Side-chain swaps in a nanobody designed against a HAD family hydrolase

Target, a HAD family hydrolase from Chloroflexota (possibly one domain of it): MNIFFDTDYTILGVDGSLRPHVRELFQYLTLRGHKIYIWSGNGIRTKDIEKHRLSNFVTEYFEKPVHDYWANTSRLPTEDHPDVVIDDNLEIVAILGGIWVNQYYFPNKADIEMKAVKEIIRDIELSGTSENPRFRQLKF

Starting nanobody, numbered sequentially rather than by an antibody scheme: QVQLQESGGGLVQAGGSLRLSCVASGRNFNPDLHVWFRQAPGKERKFVAAIIGSITDYAESVKGRFTISRDNAKNTVHLQMNSLKPEDTAVYYCHSRNTPTTRDYWGKGTQVTVSS

Folding the sequences together gives this model.
Amino acid sequence: MNIFFDTDYTILGVDGSLRPHVRELFQYLTLRGHKIYIWSGNGIRTKDIEKHRLSNFVTEYFEKPVHDYWANTSRLPTEDHPDVVIDDNLEIVAILGGIWVNQYYFPNKADIEMKAVKEIIRDIELSGTSENPRFRQLKF
Amino acid sequence: QVQLQESGGGLVQAGGSLRLSCVASGRNFNPDLHVWFRQAPGKERKFVAAIIGSITDYAESVKGRFTISRDNAKNTVHLQMNSLKPEDTAVYYCHSRNTPTTRDYWGKGTQVTVSS
Repeated sequence: MNIFFDTDYTILGVDGSLRPHVRELFQYLTLRGHKIYIWSGNGIRTKDIEKHRLSNFVTEYFEKPVHDYWANTSRLPTEDHPDVVIDDNLEIVAILGGIWVNQYYFPNKADIEMKAVKEIIRDIELSGTSENPRFRQLKF
Repeated sequence: QVQLQESGGGLVQAGGSLRLSCVASGRNFNPDLHVWFRQAPGKERKFVAAIIGSITDYAESVKGRFTISRDNAKNTVHLQMNSLKPEDTAVYYCHSRNTPTTRDYWGKGTQVTVSS
């Protein structure tokens, strides 16, 4: 699957610190043959991902649409269209299909949201769906 | 749409002080998270300070020298910068988020230059 991660307040806090378990999740997704994409409403985020030594997991970097999510996402290369969006913004998750996560602002070593994302991806791998209320399945 | 405008930048000698302001314009502006970033020439954008409610956070390089504050009556966010150093030279950007709706707003930046 093509899995798109929002950056700010999804995998990075206000100070640019990495949310717990992101590396473990990226390792799992890569092992399972998923493609990881990074996008942001705040430009191309290559340097922030390189700072955390995660760039070897990333297939491509895009700017995230700030409106008209479906129309603007459809302009990406066909091979790079999202199957699952990981975002703290429920609106984009509901429109594009994906997994909603709680916002991550300040360092919190007890945060387990990325573990919940892994479990939902595993459900999708096994059955094509998940009963987790964070999951929004894209309708075709 | 809401627009953020920074002000209070300029040229100052090392050891001096500046007070940056970030003013929002537009209807229904009610963000609760406010962040200052800075970007030096040829460098990445870096976190400076954040405020949400009564909670504040600072980059280690500015702790004890900079203070973020919010004036709800004027819908303004401030960054008081004391004991300025040449390494504080950057363009300073304000960022605000309405956390319930996850809507983000950015300013265009204001230049701060600290001479030795």

All structures and binding effects below, however plausible, were computed rather than measured.

Variant 1. L33Y+I52M changed binder residues in CDR1 and CDR2. Their contacts were unknown because the starting design could not be placed reliably on the target. Following these swaps, the binder was predicted to bind more weakly. Its placement remained uncertain, leaving no structural explanation, and the starting design stayed as the parent sequence.

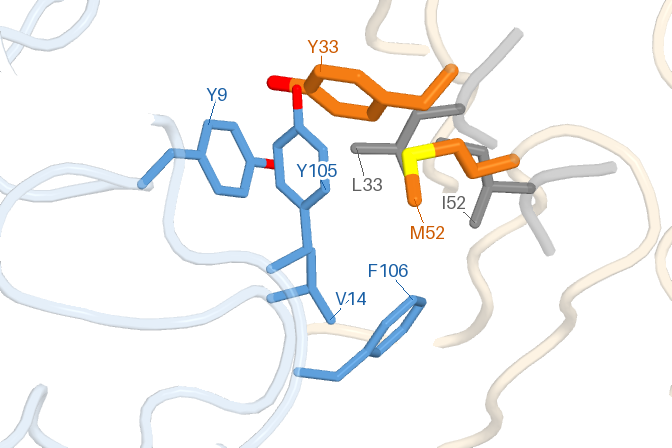
L33Y+I52M with target Y9, V14, Y105 and F106, showing old side chains in gray, new ones in orange and target residues in blue. Dashes in these pictures mark polar contacts in a single prediction; some don't hold up in repeat predictions, and the text doesn't count them.

Variant 2. T102N replaced a CDR3 threonine whose partners were likewise unknown. After this swap, the binder was expected to hold the target about as tightly as the parent sequence did. Exchanging a hydroxyl for an amide produced no dependable binding mode, and the swap was not kept.

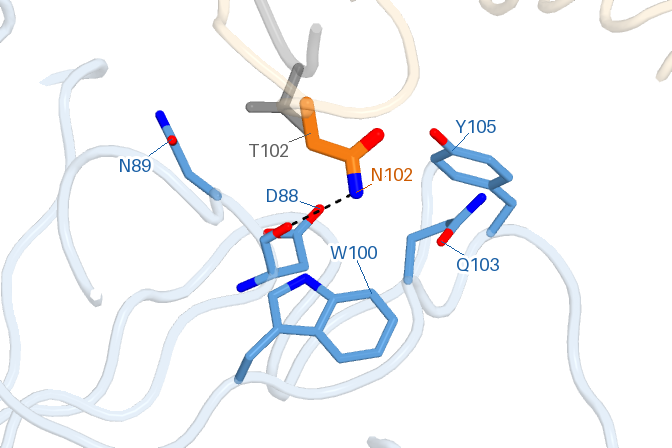
T102N with target D88, N89, W100, Q103 and Y105.

Variant 3. H95Y altered the base of CDR3, where the histidine had no assignable contacts. With this swap, the complex was predicted to form far more readily. The binder now adopted a defined position, with Y95 hydrogen-bonded to target Y9. The longer reach of tyrosine probably supplied an anchor that histidine could not. This variant became the parent sequence.

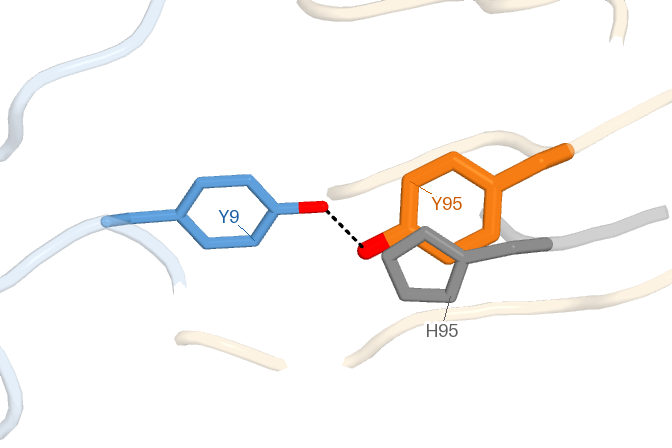
H95Y with target Y9.

Variant 4. Y95W+T99I changed two CDR3 residues. Y95 had hydrogen-bonded to target Y9, while T99 had rested against target Q103 and Y105 and hydrogen-bonded to the latter. Carrying both swaps, the binder formed a far weaker predicted interaction and lost its defined position. Each swap traded a hydroxyl for bulk, so either could have been responsible.

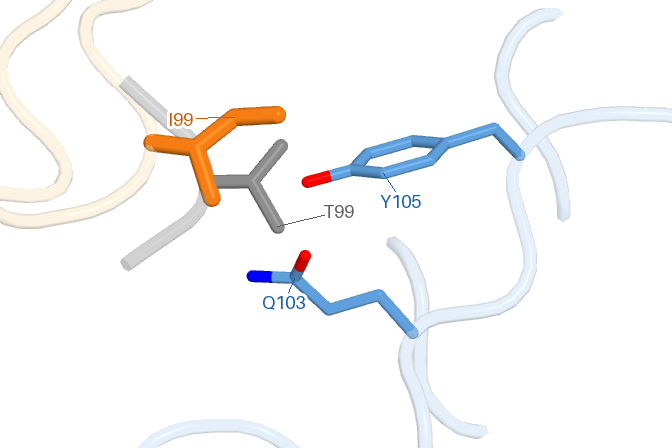
T99I with target Q103 and Y105.

Variant 5. H34M replaced a CDR1 histidine that made no lasting contact with the target. The computed result was a binder likely to be far looser than the parent sequence, and it could no longer be placed reliably. Contacts did not explain this, although H34 may have supported the conformation of the neighbouring loops.

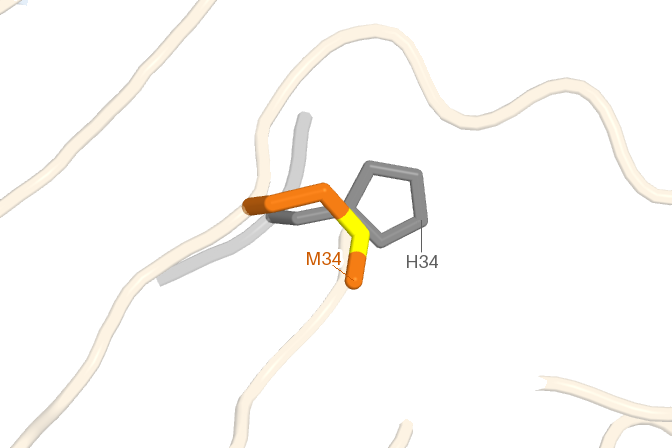
H34M, with no target residue near enough to be drawn.

Variant 6. I52L altered a CDR2 residue that lay against target Y105 and F106. Following this swap, predicted binding was far weaker, and no settled binding mode remained. Leucine has the same size and hydrophobic character as isoleucine but branches farther from the backbone, so the aromatic pair probably required a particular shape.

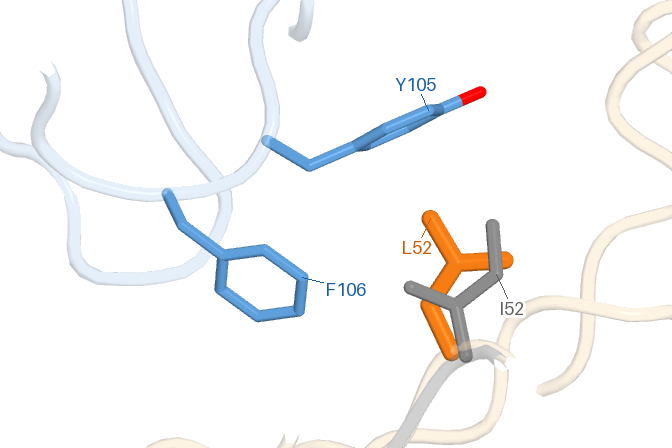
I52L with target Y105 and F106.

Variant 7. R97Q replaced a CDR3 arginine that lay along target Y9 and Y105, hydrogen-bonded to Y105 and formed a salt bridge with target D88. After the swap, the modelled binder held on far more loosely than the parent sequence, and its placement became uncertain. Shorter and neutral, glutamine presumably could not both span the rings and pair with the aspartate.

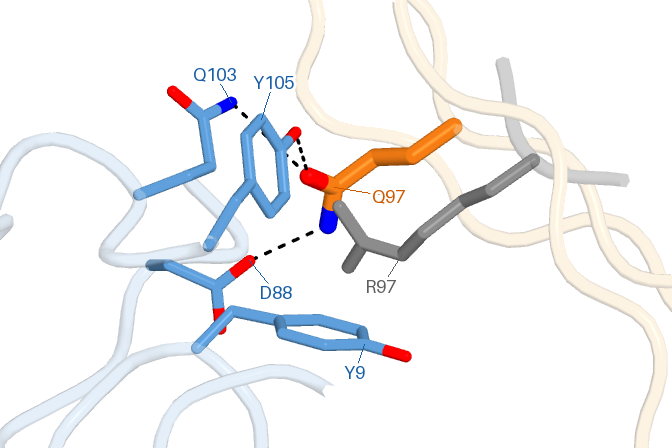
R97Q with target Y9, D88, Q103 and Y105.

Variant 8. L33M+Y95V changed the CDR1 leucine that touched target V14 and Y105, together with the tyrosine bonded to target Y9. With these swaps, the complex was expected to form far less readily, and no reliable arrangement emerged. Valine could not preserve the hydrogen bond, but the effect of methionine was not separable from that loss.

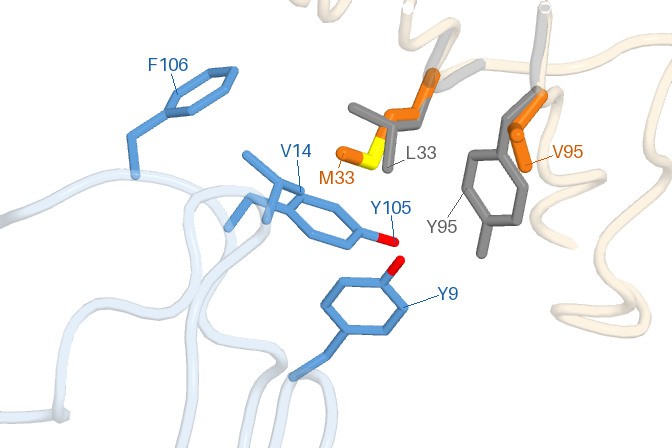
L33M+Y95V laid onto the parent's pose, with target Y9, V14, Y105 and F106.

Variant 9. P31L replaced a CDR1 proline that had no persistent target contact. Carrying this swap, the binder formed a stronger predicted interaction than the parent sequence. L31 made no persistent contact either, but binder T102 gained packing against target D88. The benefit was probably indirect, perhaps because removing proline's backbone constraint let the loops settle differently. The swap was carried forward.

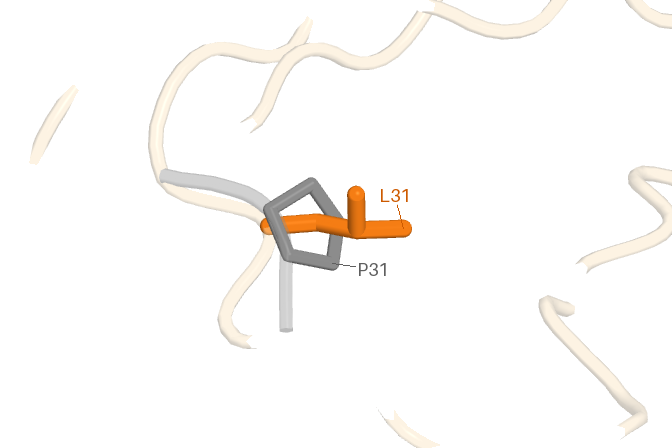
P31L, with no target residue close enough to be drawn.

Variant 10. T99S removed a methyl group from the CDR3 threonine that nestled against target Q103 and Y105 and hydrogen-bonded to Y105. The prediction was a looser binder than the parent sequence. S99 kept the hydrogen bond but lost the packing, suggesting that the methyl group contributed alongside the hydroxyl.

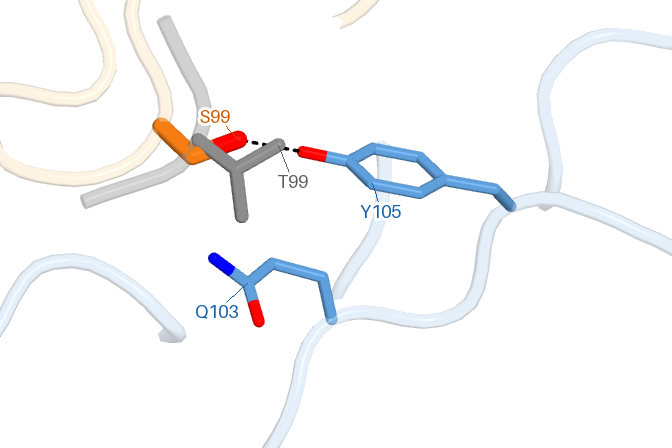
T99S with target Q103 and Y105.

Variant 11. T99L put a larger, nonpolar residue at the same site beside target Q103 and Y105. Following this swap, the binder was predicted to bind far more weakly and had no dependable position. Leucine could not make the side-chain hydrogen bond that serine had retained, and it may also have crowded the site.

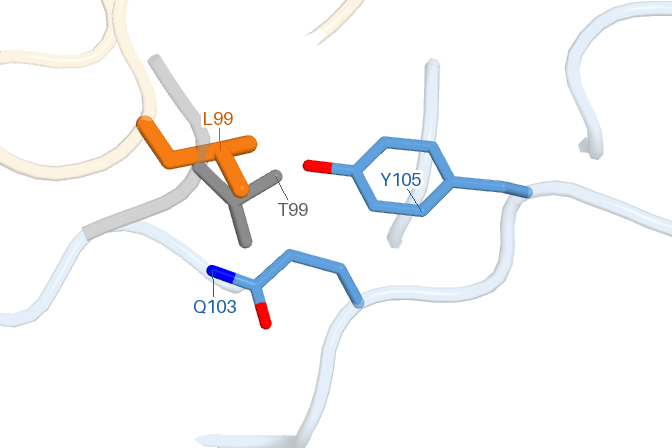
T99L with target Q103 and Y105.

Variant 12. T99R+T102A changed both that threonine and T102, which had touched target D88 and N89 and hydrogen-bonded to N89. After these swaps, the binder's computed hold was far looser, and its placement was unresolved. Arginine may have been too large and alanine lacked a hydroxyl, but their effects could not be separated.

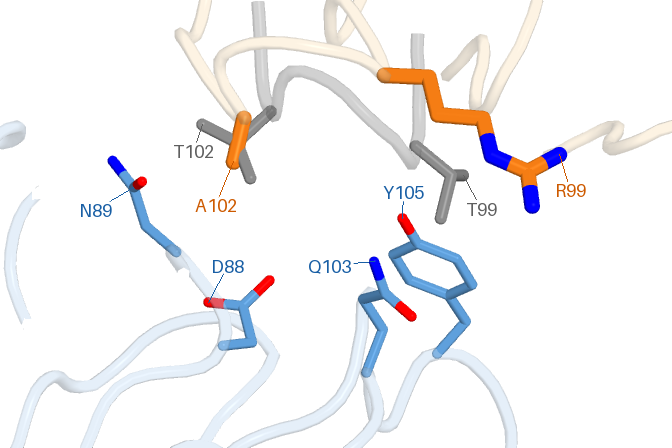
T99R+T102A with target D88, N89, Q103 and Y105.

Variant 13. T102N was tried again, now in a parent sequence whose T102 sat against target D88 and N89 and bonded to N89. With this swap, the complex was predicted to form less readily. N102 hydrogen-bonded to D88, including its backbone, and still touched N89 but no longer bonded to it. The compact threonine apparently fitted better. The neutral result in variant 2 had come from a binder without a defined interface.

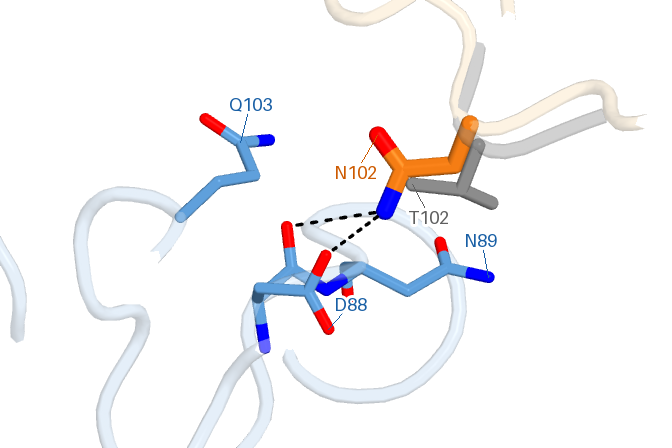
T102N with target D88, N89 and Q103.

Variant 14. Y95F removed the hydroxyl from the tyrosine that, in this parent sequence, both touched and hydrogen-bonded to target Y9. Carrying the swap, the binder formed a far weaker modelled interaction. F95 still lay against Y9, but the hydrogen bond disappeared, as did that between binder R97 and target Y105. The hydroxyl therefore seemed to help organize nearby contacts.

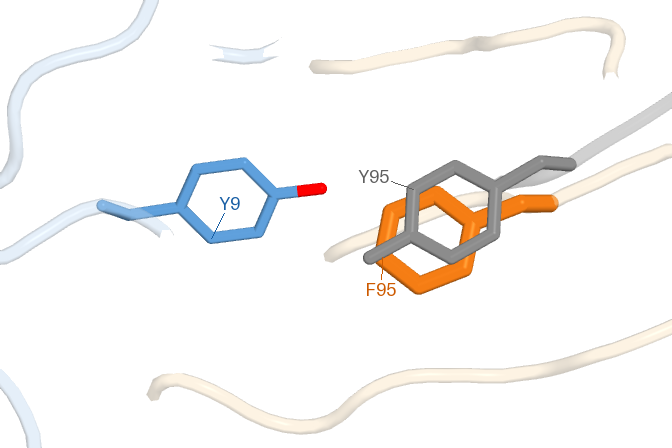
Y95F with target Y9.

Variant 15. Y95S replaced the same partner of target Y9 with a short polar residue. The computed outcome was a binder likely looser than the parent sequence. S95 made no lasting contact, and binder T99 lost its hold on target Q103 and Y105. Binder L33 now touched target Y9, binder T101 made a backbone hydrogen bond with target N89, and binder D104 approached the like-charged target D8. Serine was probably too short to anchor CDR3, though the rearrangement may have made its loss milder than phenylalanine's.

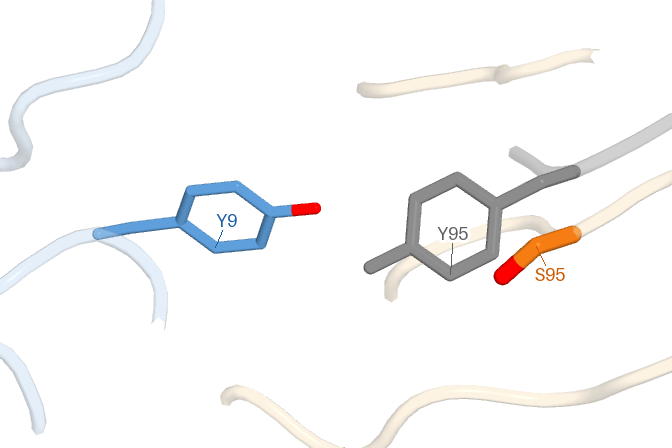
Y95S with target Y9.

Variant 16. I55V+Y95F shortened a CDR2 isoleucine touching target F106 and removed the hydroxyl bonded to target Y9. Following these swaps, predicted binding was weaker. V55 and F95 kept their packing, but the hydrogen bonds from binder positions 95 and 97 to target Y9 and Y105 were again lost. The contacts did not explain why the decline was smaller than with Y95F alone.

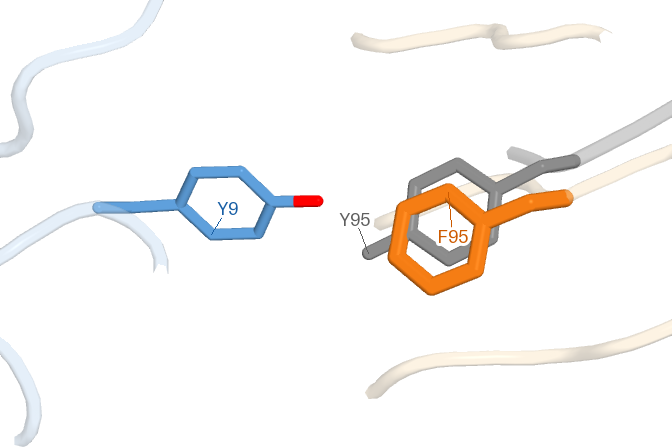
Y95F with target Y9.

Variant 17. I55N+D57H changed two CDR2 residues that touched target F106, with D57 also lying near the like-charged target D15. After these swaps, the binder was predicted to hold on far more tightly than the parent sequence. N55 still touched F106, while H57 hydrogen-bonded to D15 and packed against target D15, F106 and P107. Replacing repulsion with a hydrogen bond was a plausible cause, although neither swap was tested alone. Both were carried forward.

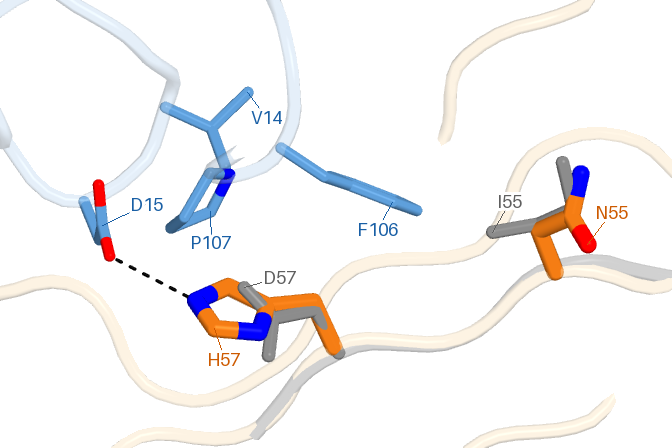
I55N+D57H with target V14, D15, F106 and P107.

Variant 18. R97L replaced the arginine that lay along target Y9 and Y105, bonded to Y105 and paired with target D88. With this swap, the complex was expected to form far less readily. L97 still touched both tyrosines, and binder V35 gained contact with target V14. However, position 97 lost its salt bridge and hydrogen bond, and binder T99 lost its packing on target Q103 and its bond to Y105. Together with R97Q, this suggested that arginine's charge and reach were needed.

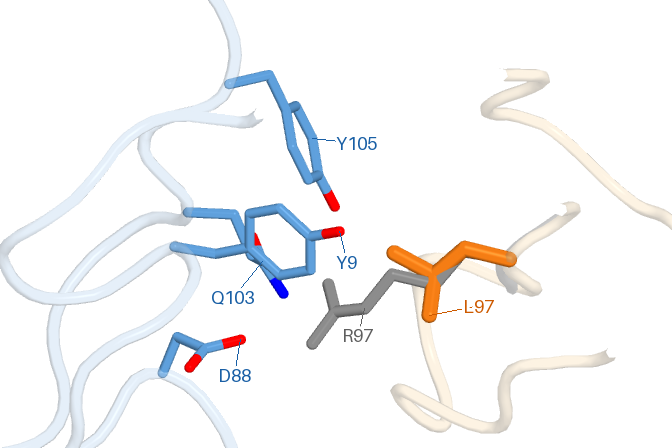
R97L with target Y9, D88, Q103 and Y105.

The best design overall was variant 17, carrying P31L+I55N+D57H+H95Y. It was predicted to bind far more strongly than the starting design, through a confidently modelled interface.

Final sequence: QVQLQESGGGLVQAGGSLRLSCVASGRNFNLDLHVWFRQAPGKERKFVAAIIGSNTHYAESVKGRFTISRDNAKNTVHLQMNSLKPEDTAVYYCYSRNTPTTRDYWGKGTQVTVSS

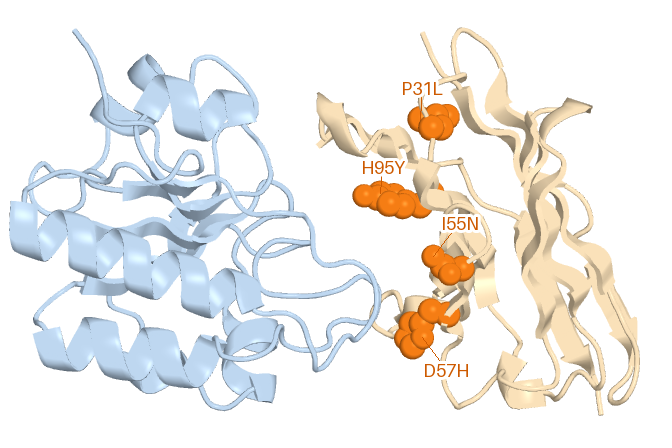
The final complex, with the target in pale blue, the binder in pale orange and side chains differing from the start as orange spheres.

The predictions favored a binder whose CDR3 combined close packing with precise polar contacts to the target's loops. Binder position 95 called for tyrosine, with its hydroxyl reaching target Y9. Position 97 called for arginine, lying along target Y9 and Y105 and pairing with D88. Small, hydroxyl-bearing threonines suited position 99, against target Q103 and Y105, and position 102, against target D88 and N89.

The rest of the modelled interface was largely hydrophobic. Binder L33 and framework F47 met target V14, while binder A50, I52 and N55 gathered around target F106, with I52 also touching Y105. Near target D15, the predictions favored histidine over aspartate at binder position 57, tested only together with N55. Binder E44 formed a salt bridge with target K51, although it was never varied. Without directly touching the target, leucine was favored at binder position 31 and histidine at 34.

The predictions argued against removing the hydroxyl at binder position 95, neutralizing 97, enlarging or trimming 99, putting asparagine at 102 and changing the branching at 52. They also suggested keeping acidic side chains away from target D15.